Student: The target is a polymerase beta nucleotidyltransferase domain-containing protein, with this sequence: MLSPEQTSQLEHLAREHGWELLVLFGSTARDGTGRDIDLAVQPAEMPGLMTQGRWQRQLEEILEPCPVDLLVLSEGTSPLTRFEVFRDGVCLYEAQAGRFHAEQDRAFFLHADSVLFQQHRMEGTDAS

The starting design is a 77-residue minibinder: SPSKEEVRKAKKVLKGFSPEKKAQLLYALKQGYRSGSQAPIKELAKEDPENKDILPVLYAVYKKRFDKAEGGEEENQ

Structure prediction before any mutation:
Amino acid sequence: MLSPEQTSQLEHLAREHGWELLVLFGSTARDGTGRDIDLAVQPAEMPGLMTQGRWQRQLEEILEPCPVDLLVLSEGTSPLTRFEVFRDGVCLYEAQAGRFHAEQDRAFFLHADSVLFQQHRMEGTDAS
Amino acid sequence: SPSKEEVRKAKKVLKGFSPEKKAQLLYALKQGYRSGSQAPIKELAKEDPENKDILPVLYAVYKKRFDKAEGGEEENQ
């Protein structure tokens, strides 16, 4: 899927920006299809939109000719979105060993809680 | 909805942006669309107050395009 050169360039970019995680997700991760390459980044500190847009362009330069759809993860990212990233995601870079699996476990836990909450609400009871 | 004149003016301003600023704008519009929130657009307006008035106009224009490309809120097709 990625060339060795692209892999090295992605790792260089991730280290330069201090990213904690870079994850390939979406249809490309599941079966190698899709219009865009979906990438998720866990930054060390949440950047402004100007920086996020520049990151997306830098990723697109590495992955030409494929457009990149960048998602920058934050504490405000919904449980469903985290689940979509980590369910079938492929870790392209982690700054610390085990970080991807820890976030994957967390995403699964948060999703399970979210499903239980939605099931309770759909039953029409808030008496608990 | 924005008027046709408002759309025309906003698109003309967009055409004059650098590639980096266009990328920033389109990124922010997409984040606003995905979140259902104007917060990313308001954040960009604070960073670039000279263009704050065109951002809601461009969002209205691009929302229809995002609906087509992303499936929008109707992802159960």

What does the site look like?

Tutor: It centres on a target helix carrying hydrophobic Leu49 and Met50, polar Thr51 and Gln52, tiny Gly53, and positively charged Arg54 and Arg57. Loops add Asp36 and Gly48, and strands add Asp69, Leu70 and Val72. The starting binder has no reliable placement on the target. All structures and outcomes here are computed predictions, unconfirmed by experiment.

Student: What happens with Pro19Glu and Glu75Leu together in the binder?

Tutor: The mutant is a poorer predicted binder, so the start remains the best design so far. The swaps lie in helices 2 and 5. Neither design has a dependable pose, so contacts cannot explain the difference.

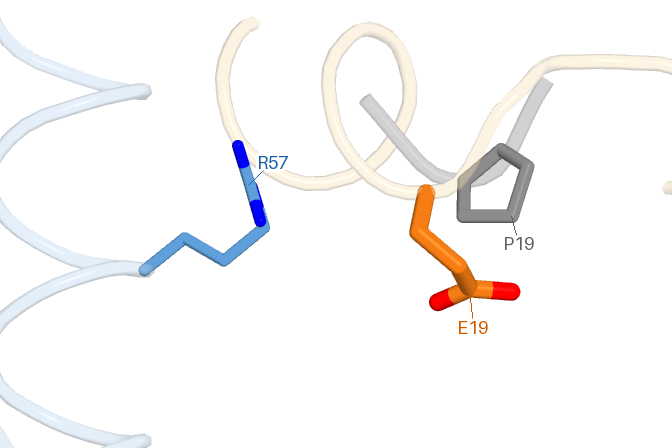
Pro19Glu is shown with target Arg57, with the old side chain gray, the new one orange and the target blue. Throughout, dashed lines are the polar contacts of just the one model drawn; only those that persist from model to model count as bonds in the text.

Student: And Pro19Glu paired with Leu14Phe?

Tutor: The modelled interface improves, and both swaps are kept. The binder now takes a definite position, with Glu19 grazing target Arg57. Phe14, in helix 1, has no consistent target contact. It may firm up the binder's own packing while the glutamate complements the arginine's charge, but neither can take sole credit.

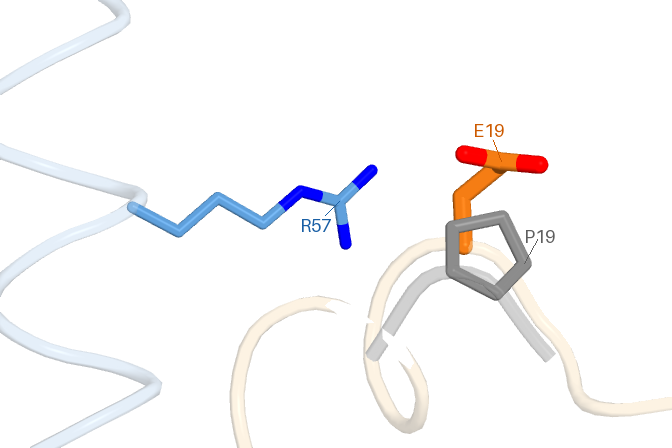
Pro19Glu is shown with target Arg57.

Student: What about Ala23Leu in helix 2?

Tutor: It is predicted to be very damaging and is dropped. Ala23 lightly contacts target Arg57, whereas the leucine mutant has no reliable pose. There is probably room for little more than a methyl group here.

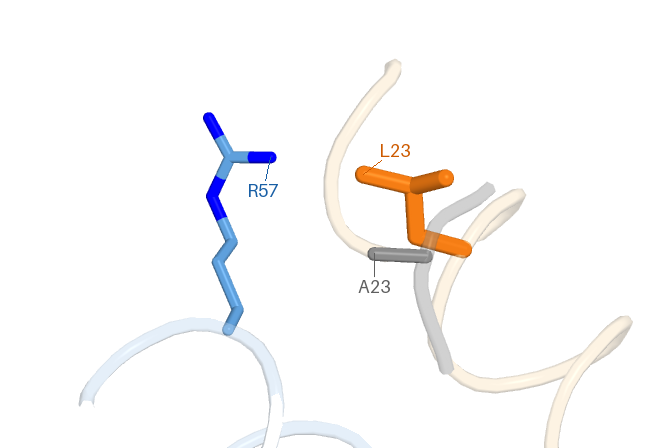
Ala23Leu appears beside target Arg57.

Student: How do Pro40Ser and Glu43Leu fare in helix 3?

Tutor: The pair is expected to hurt, so neither stays. Serine skims target Leu49 much as proline does, but Glu43 rests against Leu49 and its replacement hardly reaches it. Glutamate's unbranched stem may fit better, although losing the proline could also matter.

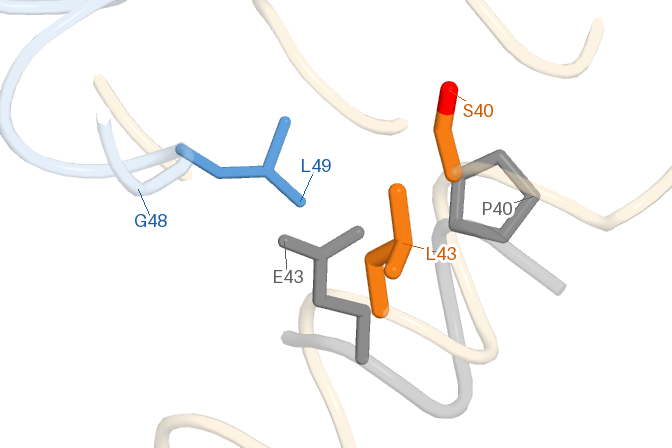
Glu43Leu and Pro40Ser are drawn with target Gly48 and Leu49.

Student: What does Glu47Leu do, further along that helix?

Tutor: The modelled interface deteriorates sharply, and glutamate stays. Glu47 lies against target Gly48, Leu49 and Met50 and hydrogen-bonds to the backbone of the latter two. A carboxylate suits the exposed amide groups at the start of a helix. Leucine cannot accept those bonds, which plausibly explains why the mutant's placement becomes uncertain.

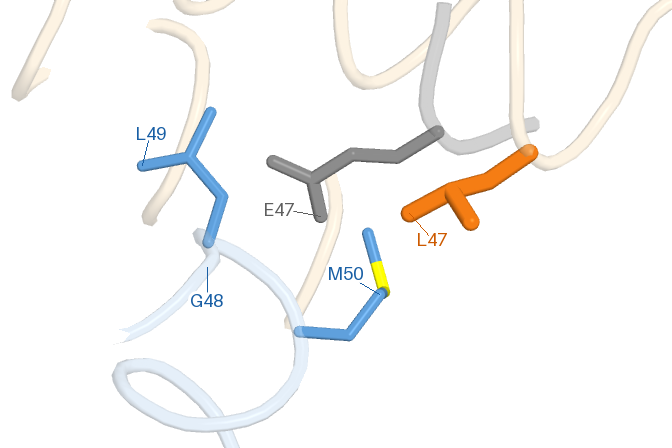
Glu47Leu is shown with target Gly48, Leu49 and Met50.

Student: And Glu20Asp with Glu73Leu?

Tutor: They are predicted to be tolerated, with essentially no change, and are not carried forward. In helix 2, Glu20 brushes target Arg54 and Arg57, while the shorter Asp20 forms a salt bridge with Arg57. However, binder Gln24 loses its hydrogen bond to the target's Met50 backbone, so gain and loss may cancel. Position 73, in helix 5, makes no lasting target contact either way.

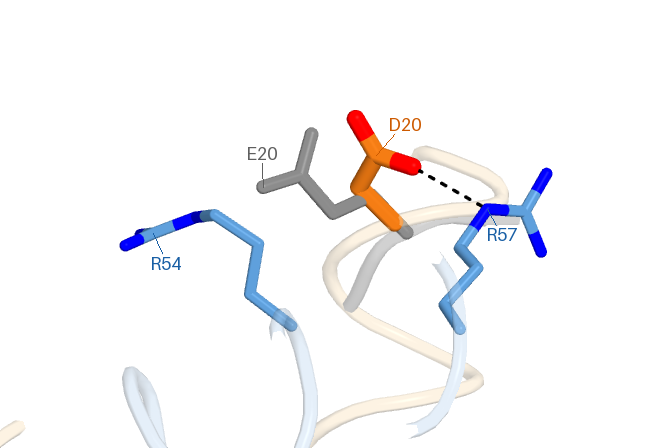
Glu20Asp appears with target Arg54 and Arg57.

Student: What comes of Gln24Tyr plus Pro40Trp?

Tutor: This mutant is a far poorer predicted binder and is set aside. Besides its backbone hydrogen bond, Gln24 in helix 2 fits against target Met50 and Gly53, while Pro40 just reaches Leu49. With both aromatic rings present, no clear pose emerges. Crowding is a reasonable guess, but either swap could be responsible.

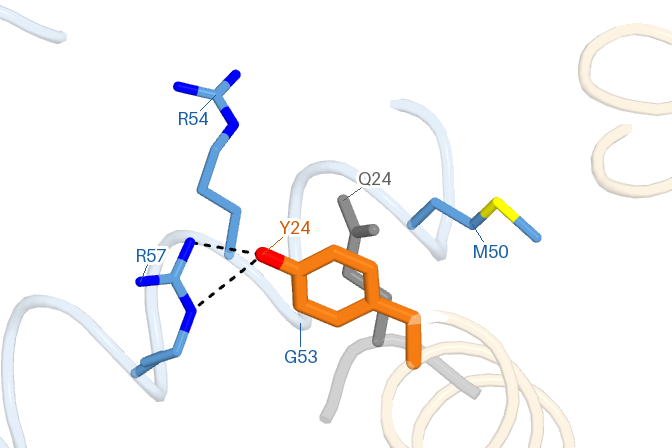
Gln24Tyr is drawn with target Met50, Gly53, Arg54 and Arg57.

Student: How about Leu25Asp?

Tutor: It is predicted to be severely harmful and is rejected. Leu25, in helix 2, leans on target Met50, and with aspartate the binder has no settled placement. A short, charged side chain is probably costly in these hydrophobic surroundings, and aspartate also tends to weaken helices.

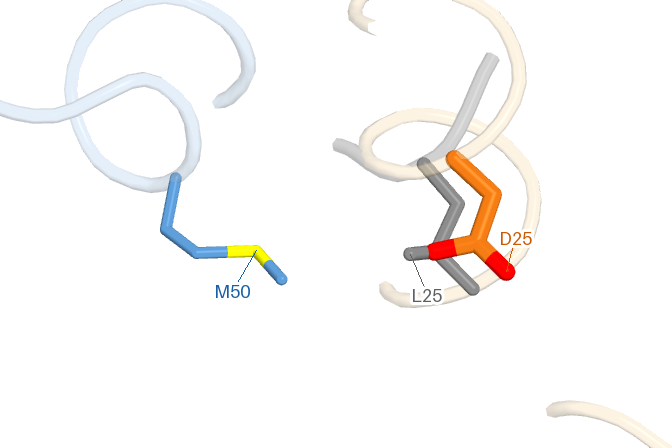
Leu25Asp is shown beside target Met50.

Student: And Lys21Tyr, one turn earlier?

Tutor: The modelled interface deteriorates, so lysine remains. Tyrosine turns a glancing contact with target Met50 into real packing, but binder Glu47 stops packing against that methionine. The ring may gain its contact at the expense of a more useful one.

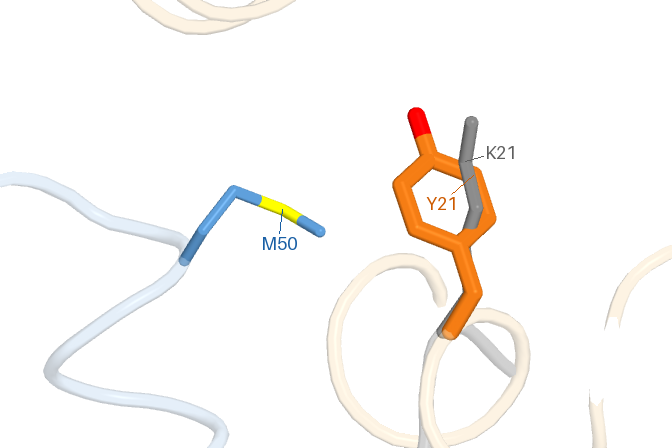
Lys21Tyr appears with target Met50.

Student: What does Leu25Tyr give?

Tutor: It is predicted to be advantageous and joins the best design so far. Unlike leucine, Tyr25 has no persistent contact with target Met50, but binder Glu20 now packs against target Arg54. Perhaps the ring adjusts how helix 2 sits. This also suggests that aspartate's trouble lies in its own chemistry more than in a lost Met50 contact.

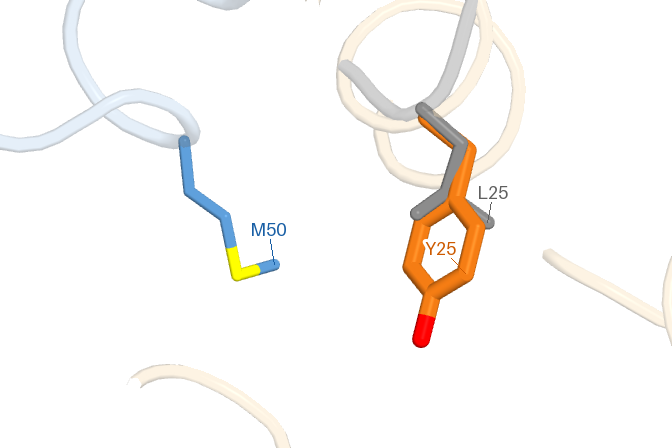
Leu25Tyr is drawn with target Met50.

Student: What about Ala28Met?

Tutor: That swap is expected to hurt badly, and alanine is retained. Ala28, in helix 2, sits against target Leu49, while the mutant cannot be placed with confidence. Methionine is hydrophobic too, so the likely problem is its length in a tight space.

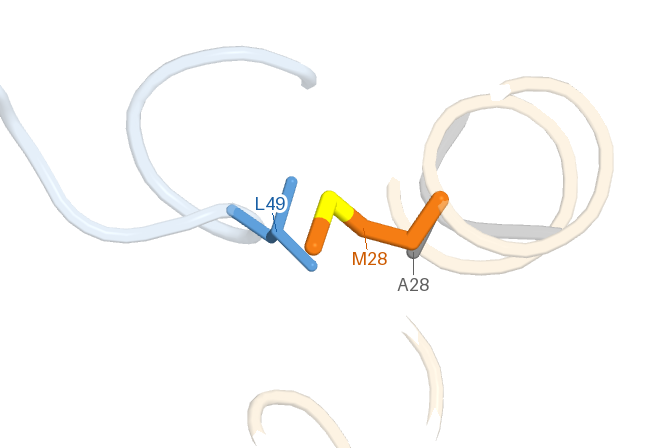
Ala28Met is overlaid on the earlier design's pose, beside target Leu49.

Student: And Glu19Trp?

Tutor: The result is a much poorer predicted binder, so Glu19 stays. Its faint contact with target Arg57 disappears, and tryptophan finds no stable partner on the target. Binder Ala23 also loses its packing on Arg57, and Glu20 trades packing on target Arg54 for a salt bridge. Replacing an acid with a bulky ring seems to disturb the fit around both arginines.

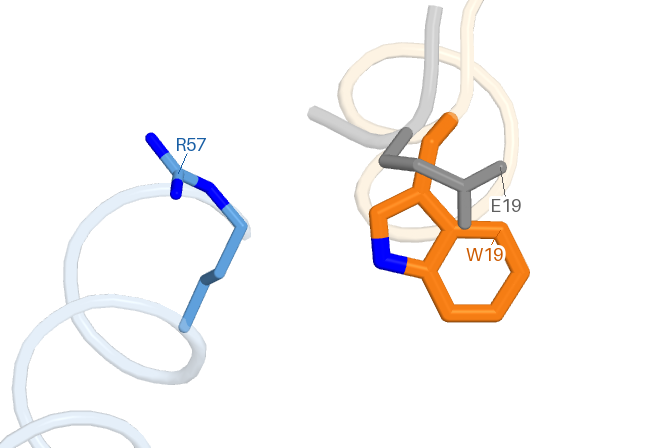
Glu19Trp is shown with target Arg57.

Student: How does Glu75Leu do by itself?

Tutor: It is predicted to be helpful and is kept. Neither side chain at this position near the binder's C-terminus holds a target contact, so the contacts offer no explanation. The same swap belongs to a poorer mutant when paired with Pro19Glu in the starting design, a reminder that a double mutant need not reveal what one swap does in another background.

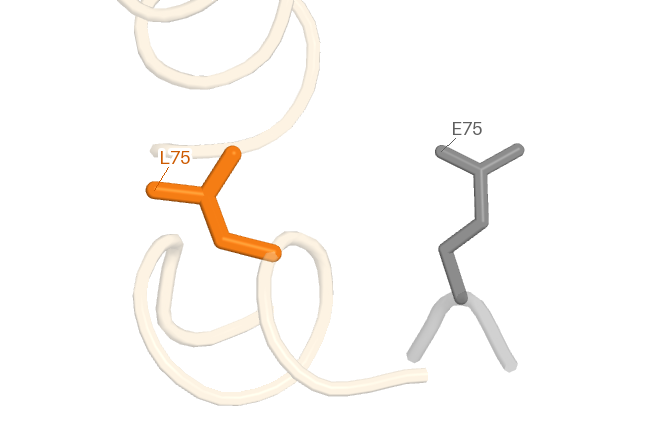
Glu75Leu is shown with the old binder laid onto the new pose and no target residue near enough to draw.

Student: What happens with Ala28Glu and Glu43Arg?

Tutor: Together they are predicted to be highly damaging, and both are discarded. Ala28 and Glu43 each press against target Leu49, and the mutant lacks a trustworthy pose. Larger, charged replacements may crowd that leucine. This would agree with Ala28Met, though the two swaps cannot be separated here.

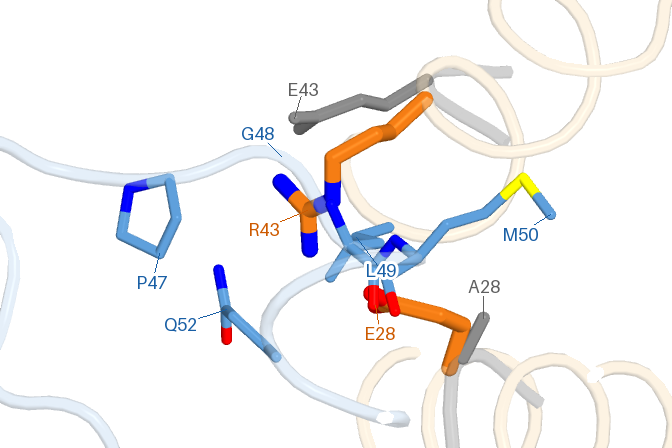
Glu43Arg and Ala28Glu are overlaid on the earlier design's pose, with target Pro47, Gly48, Leu49, Met50 and Gln52.

Student: And Tyr27Val in helix 2?

Tutor: The modelled interface deteriorates greatly, so tyrosine stays. Tyr27 spreads over target Gln52, Gly53 and Gln56 and hydrogen-bonds to Gln52. With valine, the pose becomes doubtful. Glycine leaves an open patch on a helix that a flat ring can cover, and valine probably lacks the reach, as well as the hydroxyl.

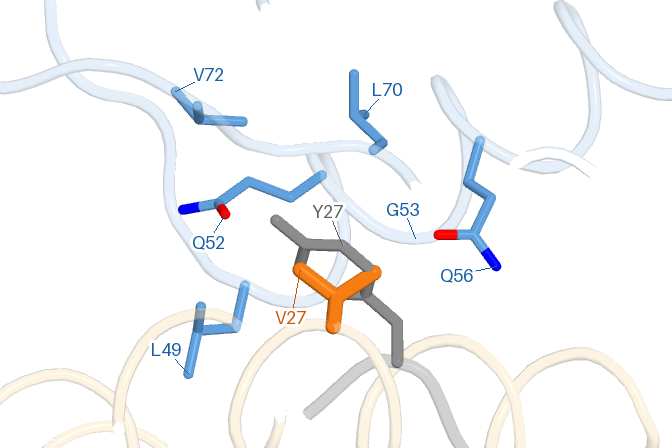
Tyr27Val appears with target Leu49, Gln52, Gly53, Gln56, Leu70 and Val72.

Student: What about Leu55Val in helix 4?

Tutor: This one is expected to help and is carried forward. Neither leucine nor valine keeps contact with the target, but binder Lys21 now packs against target Met50. The effect is presumably indirect, perhaps through a change in how the binder's helices nest together.

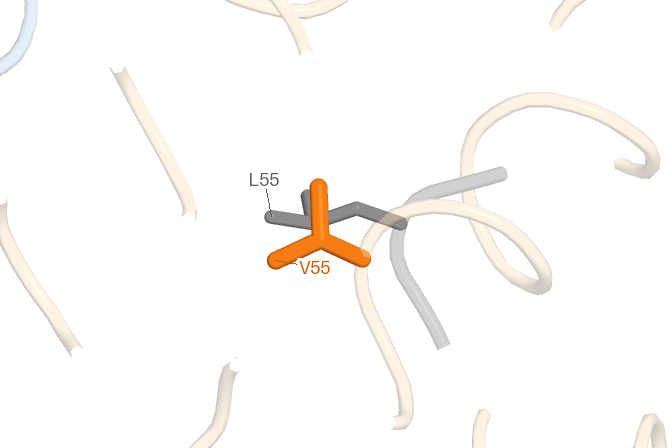
Leu55Val is shown with no target residue close enough to draw.

Student: And Leu44Gln in helix 3?

Tutor: It is predicted to be very harmful and is not adopted. Leu44 nestles against target Met50, whereas the glutamine mutant has no convincing placement. A polar amide is probably a poor substitute for leucine's hydrocarbon against methionine.

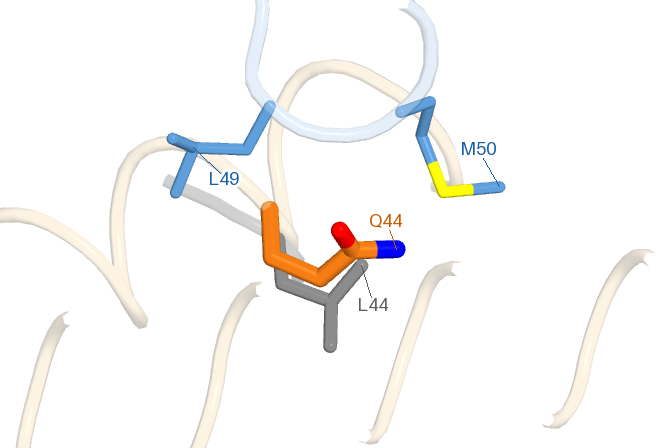
Leu44Gln is drawn with target Leu49 and Met50.

Student: Which design comes out best overall?

Tutor: The one carrying Leu14Phe, Pro19Glu, Leu25Tyr, Leu55Val and Glu75Leu. It is a far better predicted binder than the start, with a confidently modelled interface. Its sequence is: SPSKEEVRKAKKVFKGFSEEKKAQYLYALKQGYRSGSQAPIKELAKEDPENKDIVPVLYAVYKKRFDKAEGGEELNQ

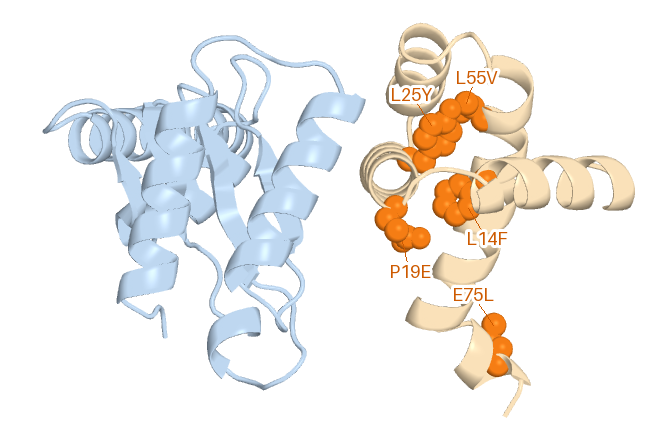
The whole final complex shows the target in pale blue and the binder in pale orange, with side chains that differ from the start as orange spheres.

Student: So what does this target want from a binder?

Tutor: The predictions favor a close fit of binder helices 2 and 3 against the target helix. Target Leu49 takes a small Ala28 and the side chain of Glu43. Target Met50 takes hydrophobic Leu44, the long Lys21 and Gln24, whose amide bonds to its backbone. Binder Glu47 supplies a carboxylate for the backbone of both target residues, and Tyr27 supplies a ring over target Gly53 and a hydrogen bond to Gln52. Acidic Glu20 and small Ala23 meet the target's arginines. Binder Arg34 forms a salt bridge with target Asp69, though no mutant tests it.

The predictions argue against bulk at binder positions 23 and 28, tryptophan at 19, tyrosine at 21 and aspartate at 25. They also disfavor giving up the ring at 27, the hydrophobic side chain at 44 or the carboxylate at 47. The retained swaps all lie outside the main contacts, so the favored approach is to preserve those contacts and vary the positions around and behind them.